# Shaping a minibinder against thioredoxin 1

The starting design is a 63-residue minibinder that lays one strand along an exposed loop of thioredoxin 1 from Sphingobacterium, while side chains from its sheet gather around a target tryptophan. All structures and binding outcomes here come from computation, with no experimental measurement behind them.

Target sequence: MIFLDQKSDKPRFMQFTAAWCGPCRVLNPIVDNIKSQKPAEVDFMRIDVDTQSDIAEEFNIRGVPTIILLDKDGKISWRHTGLASEKEIINQIDSLL

Starting binder sequence: MIAEVILDKDGNEENEVIRNGRTEIYYLFEGRLHVYLPEPQMAMKVRPKEARKILRIFRRLLQ

This is the structural model for those sequences.
Amino acid sequence: MIFLDQKSDKPRFMQFTAAWCGPCRVLNPIVDNIKSQKPAEVDFMRIDVDTQSDIAEEFNIRGVPTIILLDKDGKISWRHTGLASEKEIINQIDSLL
Amino acid sequence: MIAEVILDKDGNEENEVIRNGRTEIYYLFEGRLHVYLPEPQMAMKVRPKEARKILRIFRRLLQ
């Protein structure tokens, strides 16, 4: 496993996306704004399911956008498919800090 | 089942149906069929078996 069950210094916020995904383009600026507010607290990564398919397969990604939030032990704290609000994302991140 | 056929201005087919109790909007991207679900606002690739089924539905409605 690249990410699952791997310890890390910070929680990891994994955003799965694709070129054919319209709602992914709506989610991107929401996540970028959150990242600008919390740059040192969480590792943010944006993963293209077509070019980084090994990572997408690790989490069984079927639909995009999908958010996987991992705690410091590499356990899934939150899995969400579809758009999410800034408030919901911040609440989930803050629950791990 | 309610189905509507929508084409985007780039010539890609975008087709709306009611399936599984929800609205599903089918479209082509680089020649491959995809589906958009307004609830929960996500997209995914359509498997080849389902793609044939979806195209048969739209062919019936267009005739």

On the binder's fifth strand, A43 pairs backbone to backbone with target V64, and K45 forms a salt bridge with target D50. Both lean against target W20, as do binder F29 and H34, while binder Y27 hydrogen-bonds to the W20 backbone. Nearby, binder residues 40 to 42 meet target T81, G82 and L83.

Each design is built from the best one so far, called the baseline, and compared with it.

## The salt bridge and the tryptophan

What does K45->D do to a binder whose lysine touches target W20, D50 and the R62 backbone? Predicted binding is reduced, so the lysine stays. Aspartate still reaches W20 but puts a negative charge beside D50, probably turning attraction into repulsion.

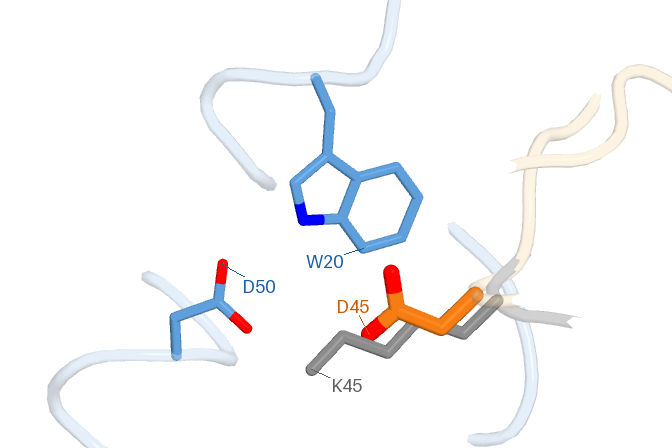
K45->D is shown beside target W20 and D50, with the old side chain gray, the new one orange and target residues blue. Throughout, dashed lines are the polar contacts of just the one model drawn; only those that persist from model to model count as bonds in the text.

How about H34->F with M42->A, where the histidine rests on target W20 and the methionine on target T81? This design outperforms the start in silico and becomes the baseline. F34 keeps the W20 contact and A42 only grazes the target, while binder P40 now reaches T81 and binder M44 reaches target G63. Phenylalanine may suit the tryptophan better, and alanine may let the strand settle closer, but this pair cannot separate the two effects.

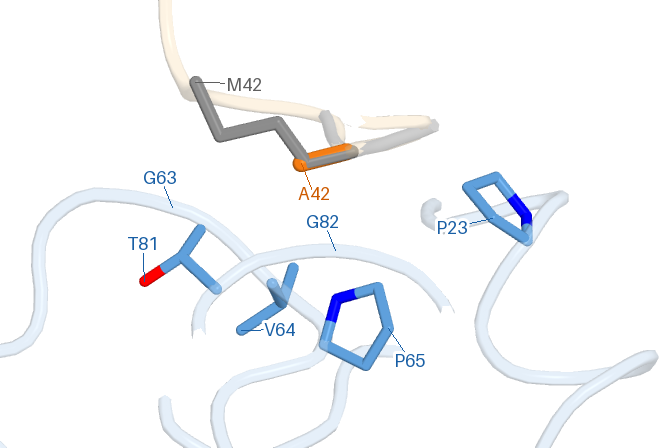
M42->A is shown among target P23, G63, V64, P65, T81 and G82.

## Between the L83 loop and W20

Does P40->A matter, given that the proline lies against target T81 and G82 and shares a backbone hydrogen bond with L83? Predicted binding is essentially unchanged, and the baseline keeps proline. Alanine only brushes those residues, suggesting that the proline's contacts contribute little.

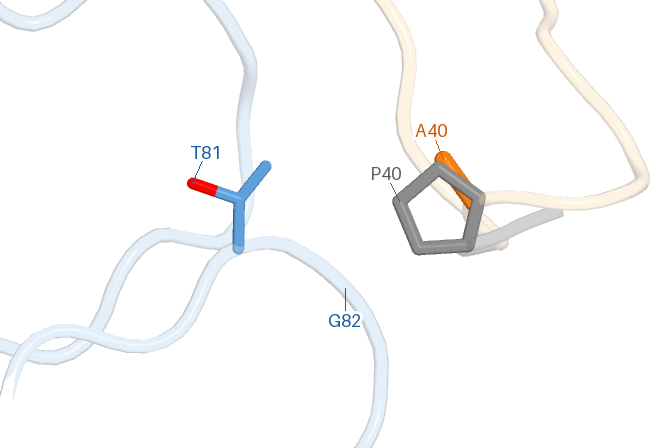
P40->A is shown next to target T81 and G82.

What follows from M1->L and Q41->T, when M1 has no lasting target contact and Q41 leans on target L83? The result is a large predicted loss, and neither mutation is kept. T41 touches target P23 as well as L83, but the binder's recently gained contacts with T81 and G63 disappear. Threonine branches close to the backbone and may shift the strand, though an effect of L1 cannot be excluded.

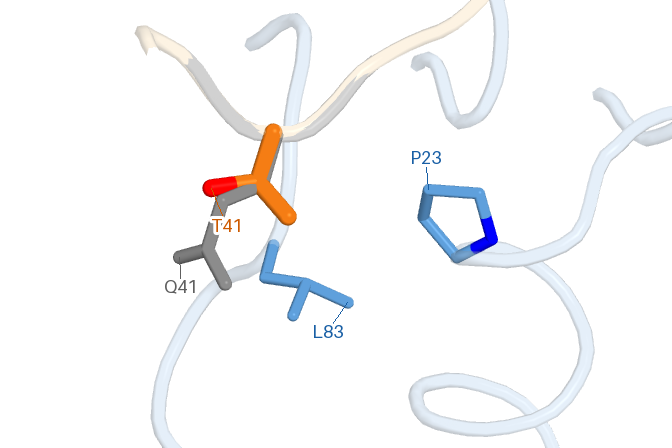
Q41->T is shown with target P23 and L83.

What if F34->H alone restores the original ring against target W20? The design is expected to be a weaker binder, so F34 remains. Histidine still touches W20, and this single mutation shows that the kind of ring matters. The less polar phenyl group probably makes a better partner for the broad tryptophan surface.

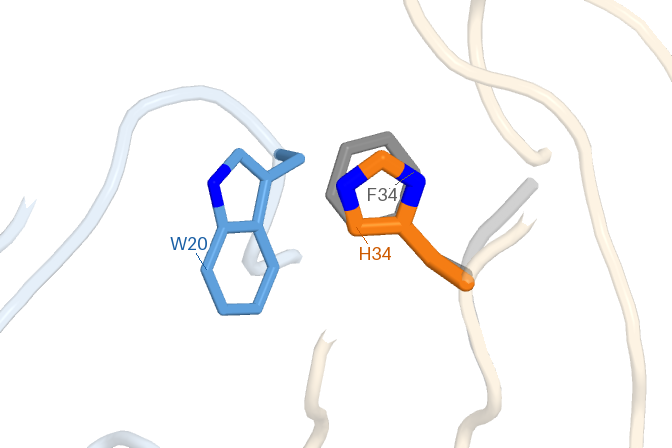
F34->H is shown against target W20.

## Away from the contact surface

What comes of E16->L and L62->A, at binder positions with no steady hold on the target? Predicted binding is improved, and both join the baseline. Neither new residue engages the target, and binder M44 loses touch with target G63, so the contacts do not explain the gain.

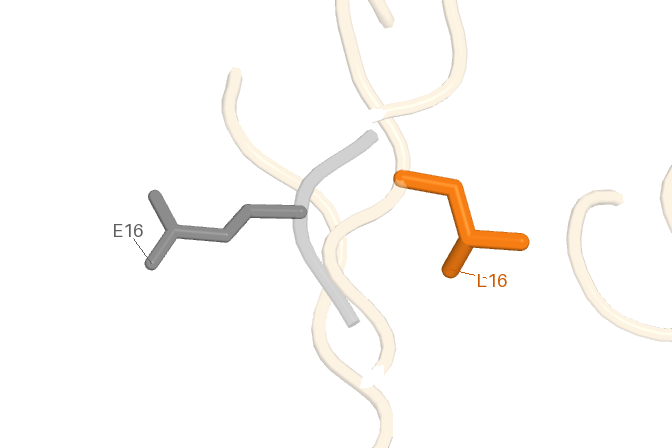
E16->L is shown with the old binder laid onto the new pose and no target residue close enough to draw.

## The pairing strand

How does the binder take Q41->D and A42->P, replacing the glutamine on target L83 and an alanine that skims the surface around target P65? It underperforms badly in silico, and the baseline stands. No reliable bound arrangement emerges, leaving no new contacts to read. Proline lacks a backbone NH and often distorts strands, which is a plausible cause, although the new charge may also contribute.

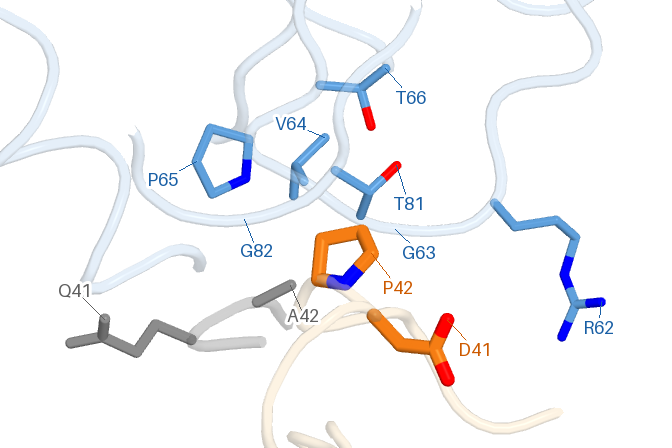
A42->P and Q41->D are laid onto the earlier design's pose, near target R62 through T66, T81 and G82.

What about P40->I with A43->K, changing the proline by target G82 and L83 and the alanine by target W20 and V64? The pair is expected to reduce affinity sharply and is dropped. I40 meets target T81, and K43 keeps its backbone bond while extending to target P23. However, binder Y27 and F29 lose their hold on the W20 loop, suggesting that the long lysine pushes the sheet away.

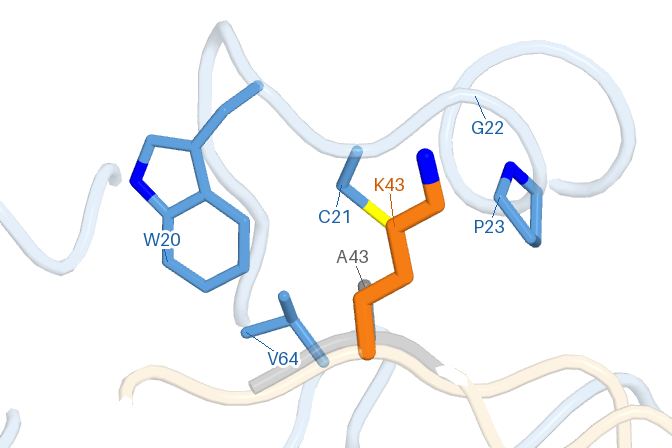
A43->K is shown among target W20, C21, G22, P23 and V64.

Where do A43->T and M44->A lead, altering that same alanine and the methionine lying along target R62? They bring a predicted loss and are set aside. T43 preserves the W20 and V64 contacts, whereas A44 hardly reaches the target. Crowding at position 43, lost contact at 44, or both could be responsible.

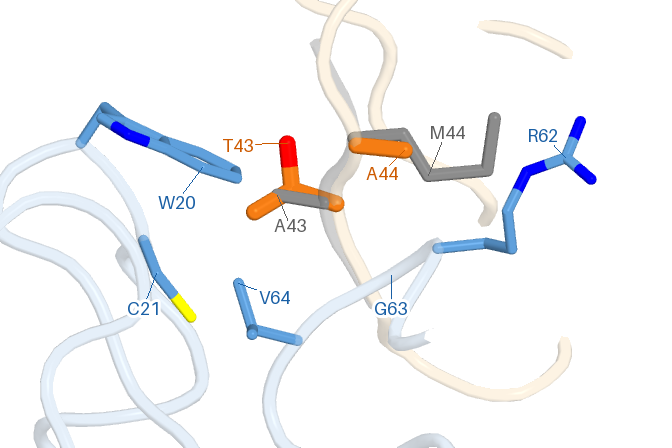
A43->T and M44->A are shown with target W20, C21, R62, G63 and V64.

## Across the binder's sheet

What happens with F29->G and F34->L, when both rings touch target W20 and F29 also covers target A19? Predicted binding is greatly reduced, and both phenylalanines stay. The variant cannot be placed on the target with any certainty. Removing the rings probably dismantles the seat for W20, and glycine may also loosen the sheet.

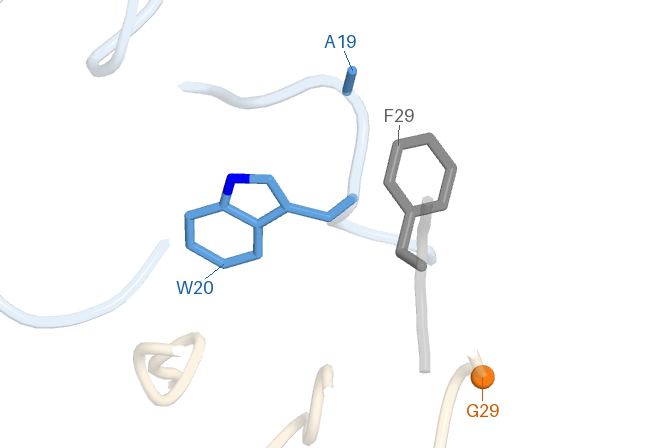
F29->G is laid onto the earlier design's pose beside target A19 and W20.

Does N15->L, on the binder's second strand and without a regular target contact, make a difference? It is expected to enhance affinity and is carried forward. Leucine makes no steady contact either, so the interface offers no explanation. It generally suits strands better than asparagine and might stabilize the binder's fold.

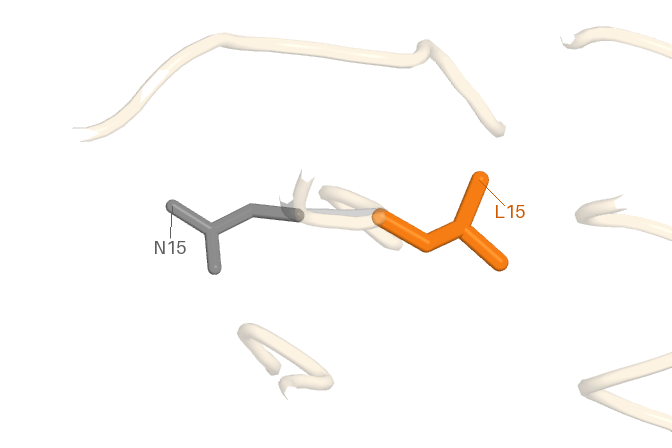
N15->L is shown with no target residue near enough to draw.

## Along the R62 loop

What is the effect of P40->I and M44->Y, with the proline against target T81 and G82 and the methionine against target R62? Predicted binding is about the same, so the baseline holds. I40 makes only glancing contact, while Y44 touches R62 and target G63. Both positions may be tolerant, or a gain at one may offset a loss at the other.

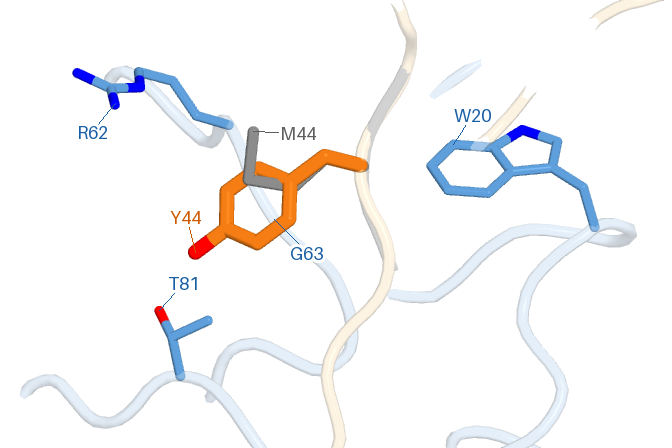
M44->Y is shown with target W20, R62, G63 and T81.

How do A43->M and K45->M fare, replacing residues that flank target W20 and bond to target V64 and D50, respectively? The design is expected to be a much weaker binder and is not kept. M43 retains the alanine's contacts, but M45 gives up W20 and the salt bridge, making a backbone bond with target R62 instead. Binder R32 picks up D50, while binder F29 slips off target A19. The substitute salt bridge apparently cannot offset the missing lysine, the extra bulk at 43, or both.

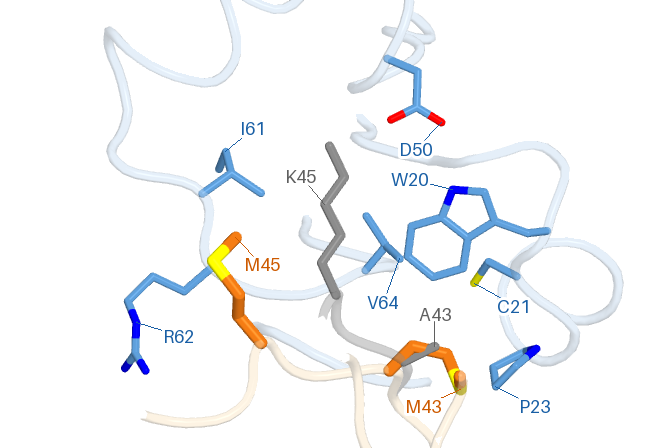
A43->M and K45->M are shown among target W20, C21, P23, D50, I61, R62 and V64.

## The aromatic cluster and the rim

What do F29->Y and F34->V do to the rings that sit against target A19 and W20? This design underperforms in silico, leaving the baseline in place. Y29 and V34 keep the same partners, and binder K45 regains a backbone hydrogen bond with target R62, so the contacts alone do not explain the loss. Valine probably covers less of W20, although the tyrosine hydroxyl could also carry a cost.

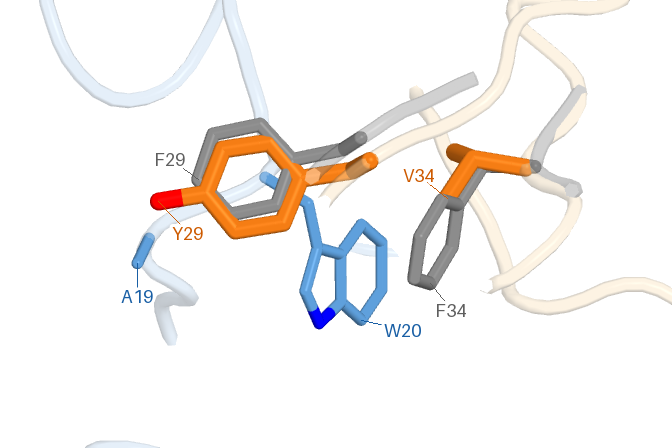
F29->Y and F34->V are shown beside target A19 and W20.

What if Y27->F accompanies A43->Q, changing the tyrosine bonded to the backbone of target W20 and the alanine beside that tryptophan? A large predicted loss follows, and neither is adopted. F27 lacks the hydroxyl and has no stable contact, and binder F29 loses target A19. Q43 adds a contact with target P23 and a hydrogen bond to the backbone of target G22. The missing tyrosine bond, crowding at 43, or both probably outweigh those additions.

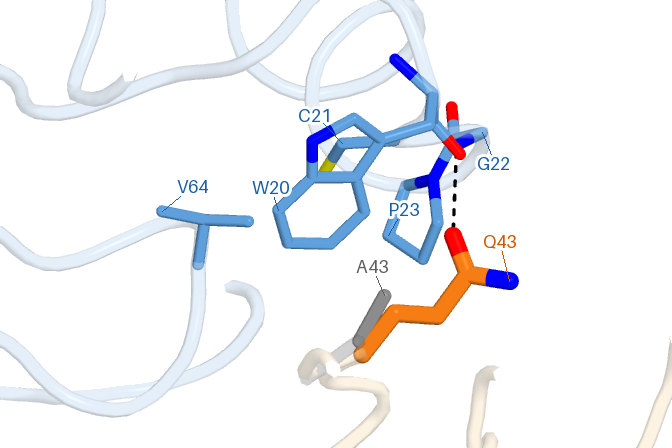
A43->Q is shown with target W20, C21, G22, P23 and V64.

How does the polar mutation P40->N play out where proline meets target T81 and G82? Predicted binding is effectively unchanged, and proline is retained. Asparagine only skims that loop, and binder M44 loses its contact with target R62. As with alanine and isoleucine, the result suggests that position 40 is forgiving.

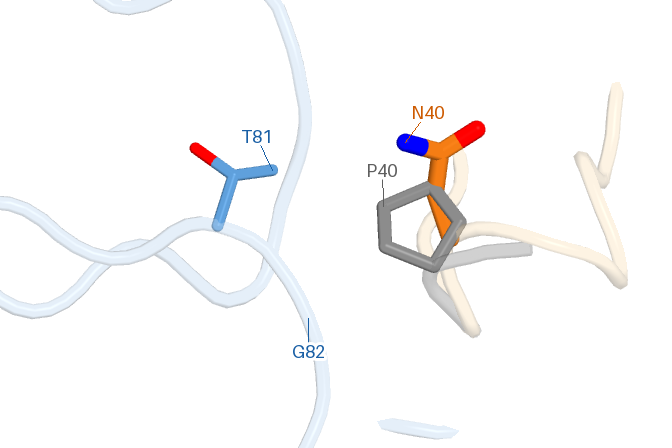
P40->N is shown next to target T81 and G82.

## The whole interface

The best design carries N15->L, E16->L, H34->F, M42->A and L62->A. It far outperforms the start in silico, and its interface is modelled with confidence.

Final binder sequence: MIAEVILDKDGNEELLVIRNGRTEIYYLFEGRLFVYLPEPQAAMKVRPKEARKILRIFRRLAQ

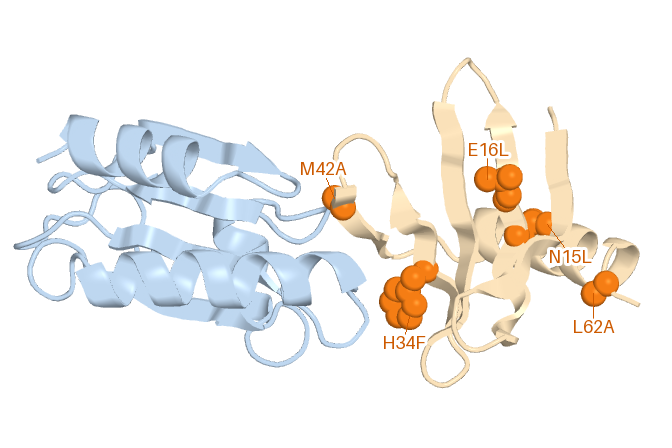
The final complex is shown with the target pale blue, the binder pale orange and side chains that differ from the start as orange spheres.

The predictions favor a binder that surrounds target W20 while pairing a strand with target V64. Single mutations support phenylalanine over histidine at binder position 34, and lysine over aspartate at 45, opposite target D50. Paired mutations give less direct support for an aromatic ring at 29, a hydrogen-bonding tyrosine at 27, glutamine at 41 and a small alanine at 43. Binder Y36 rests on target P23 but is never varied.

Binder position 40 accepts varied side chains, alanine serves at 42, and methionine or tyrosine at 44 can lie along target R62. Positions outside the interface also deserve attention, since they yield predicted gains without new contacts.

The predictions disfavor a negative charge facing target D50 and the removal of rings around target W20. With less certainty, they also argue against proline within the pairing strand and bulk at binder position 43, where every design with a larger side chain underperforms in silico, even when it adds contacts.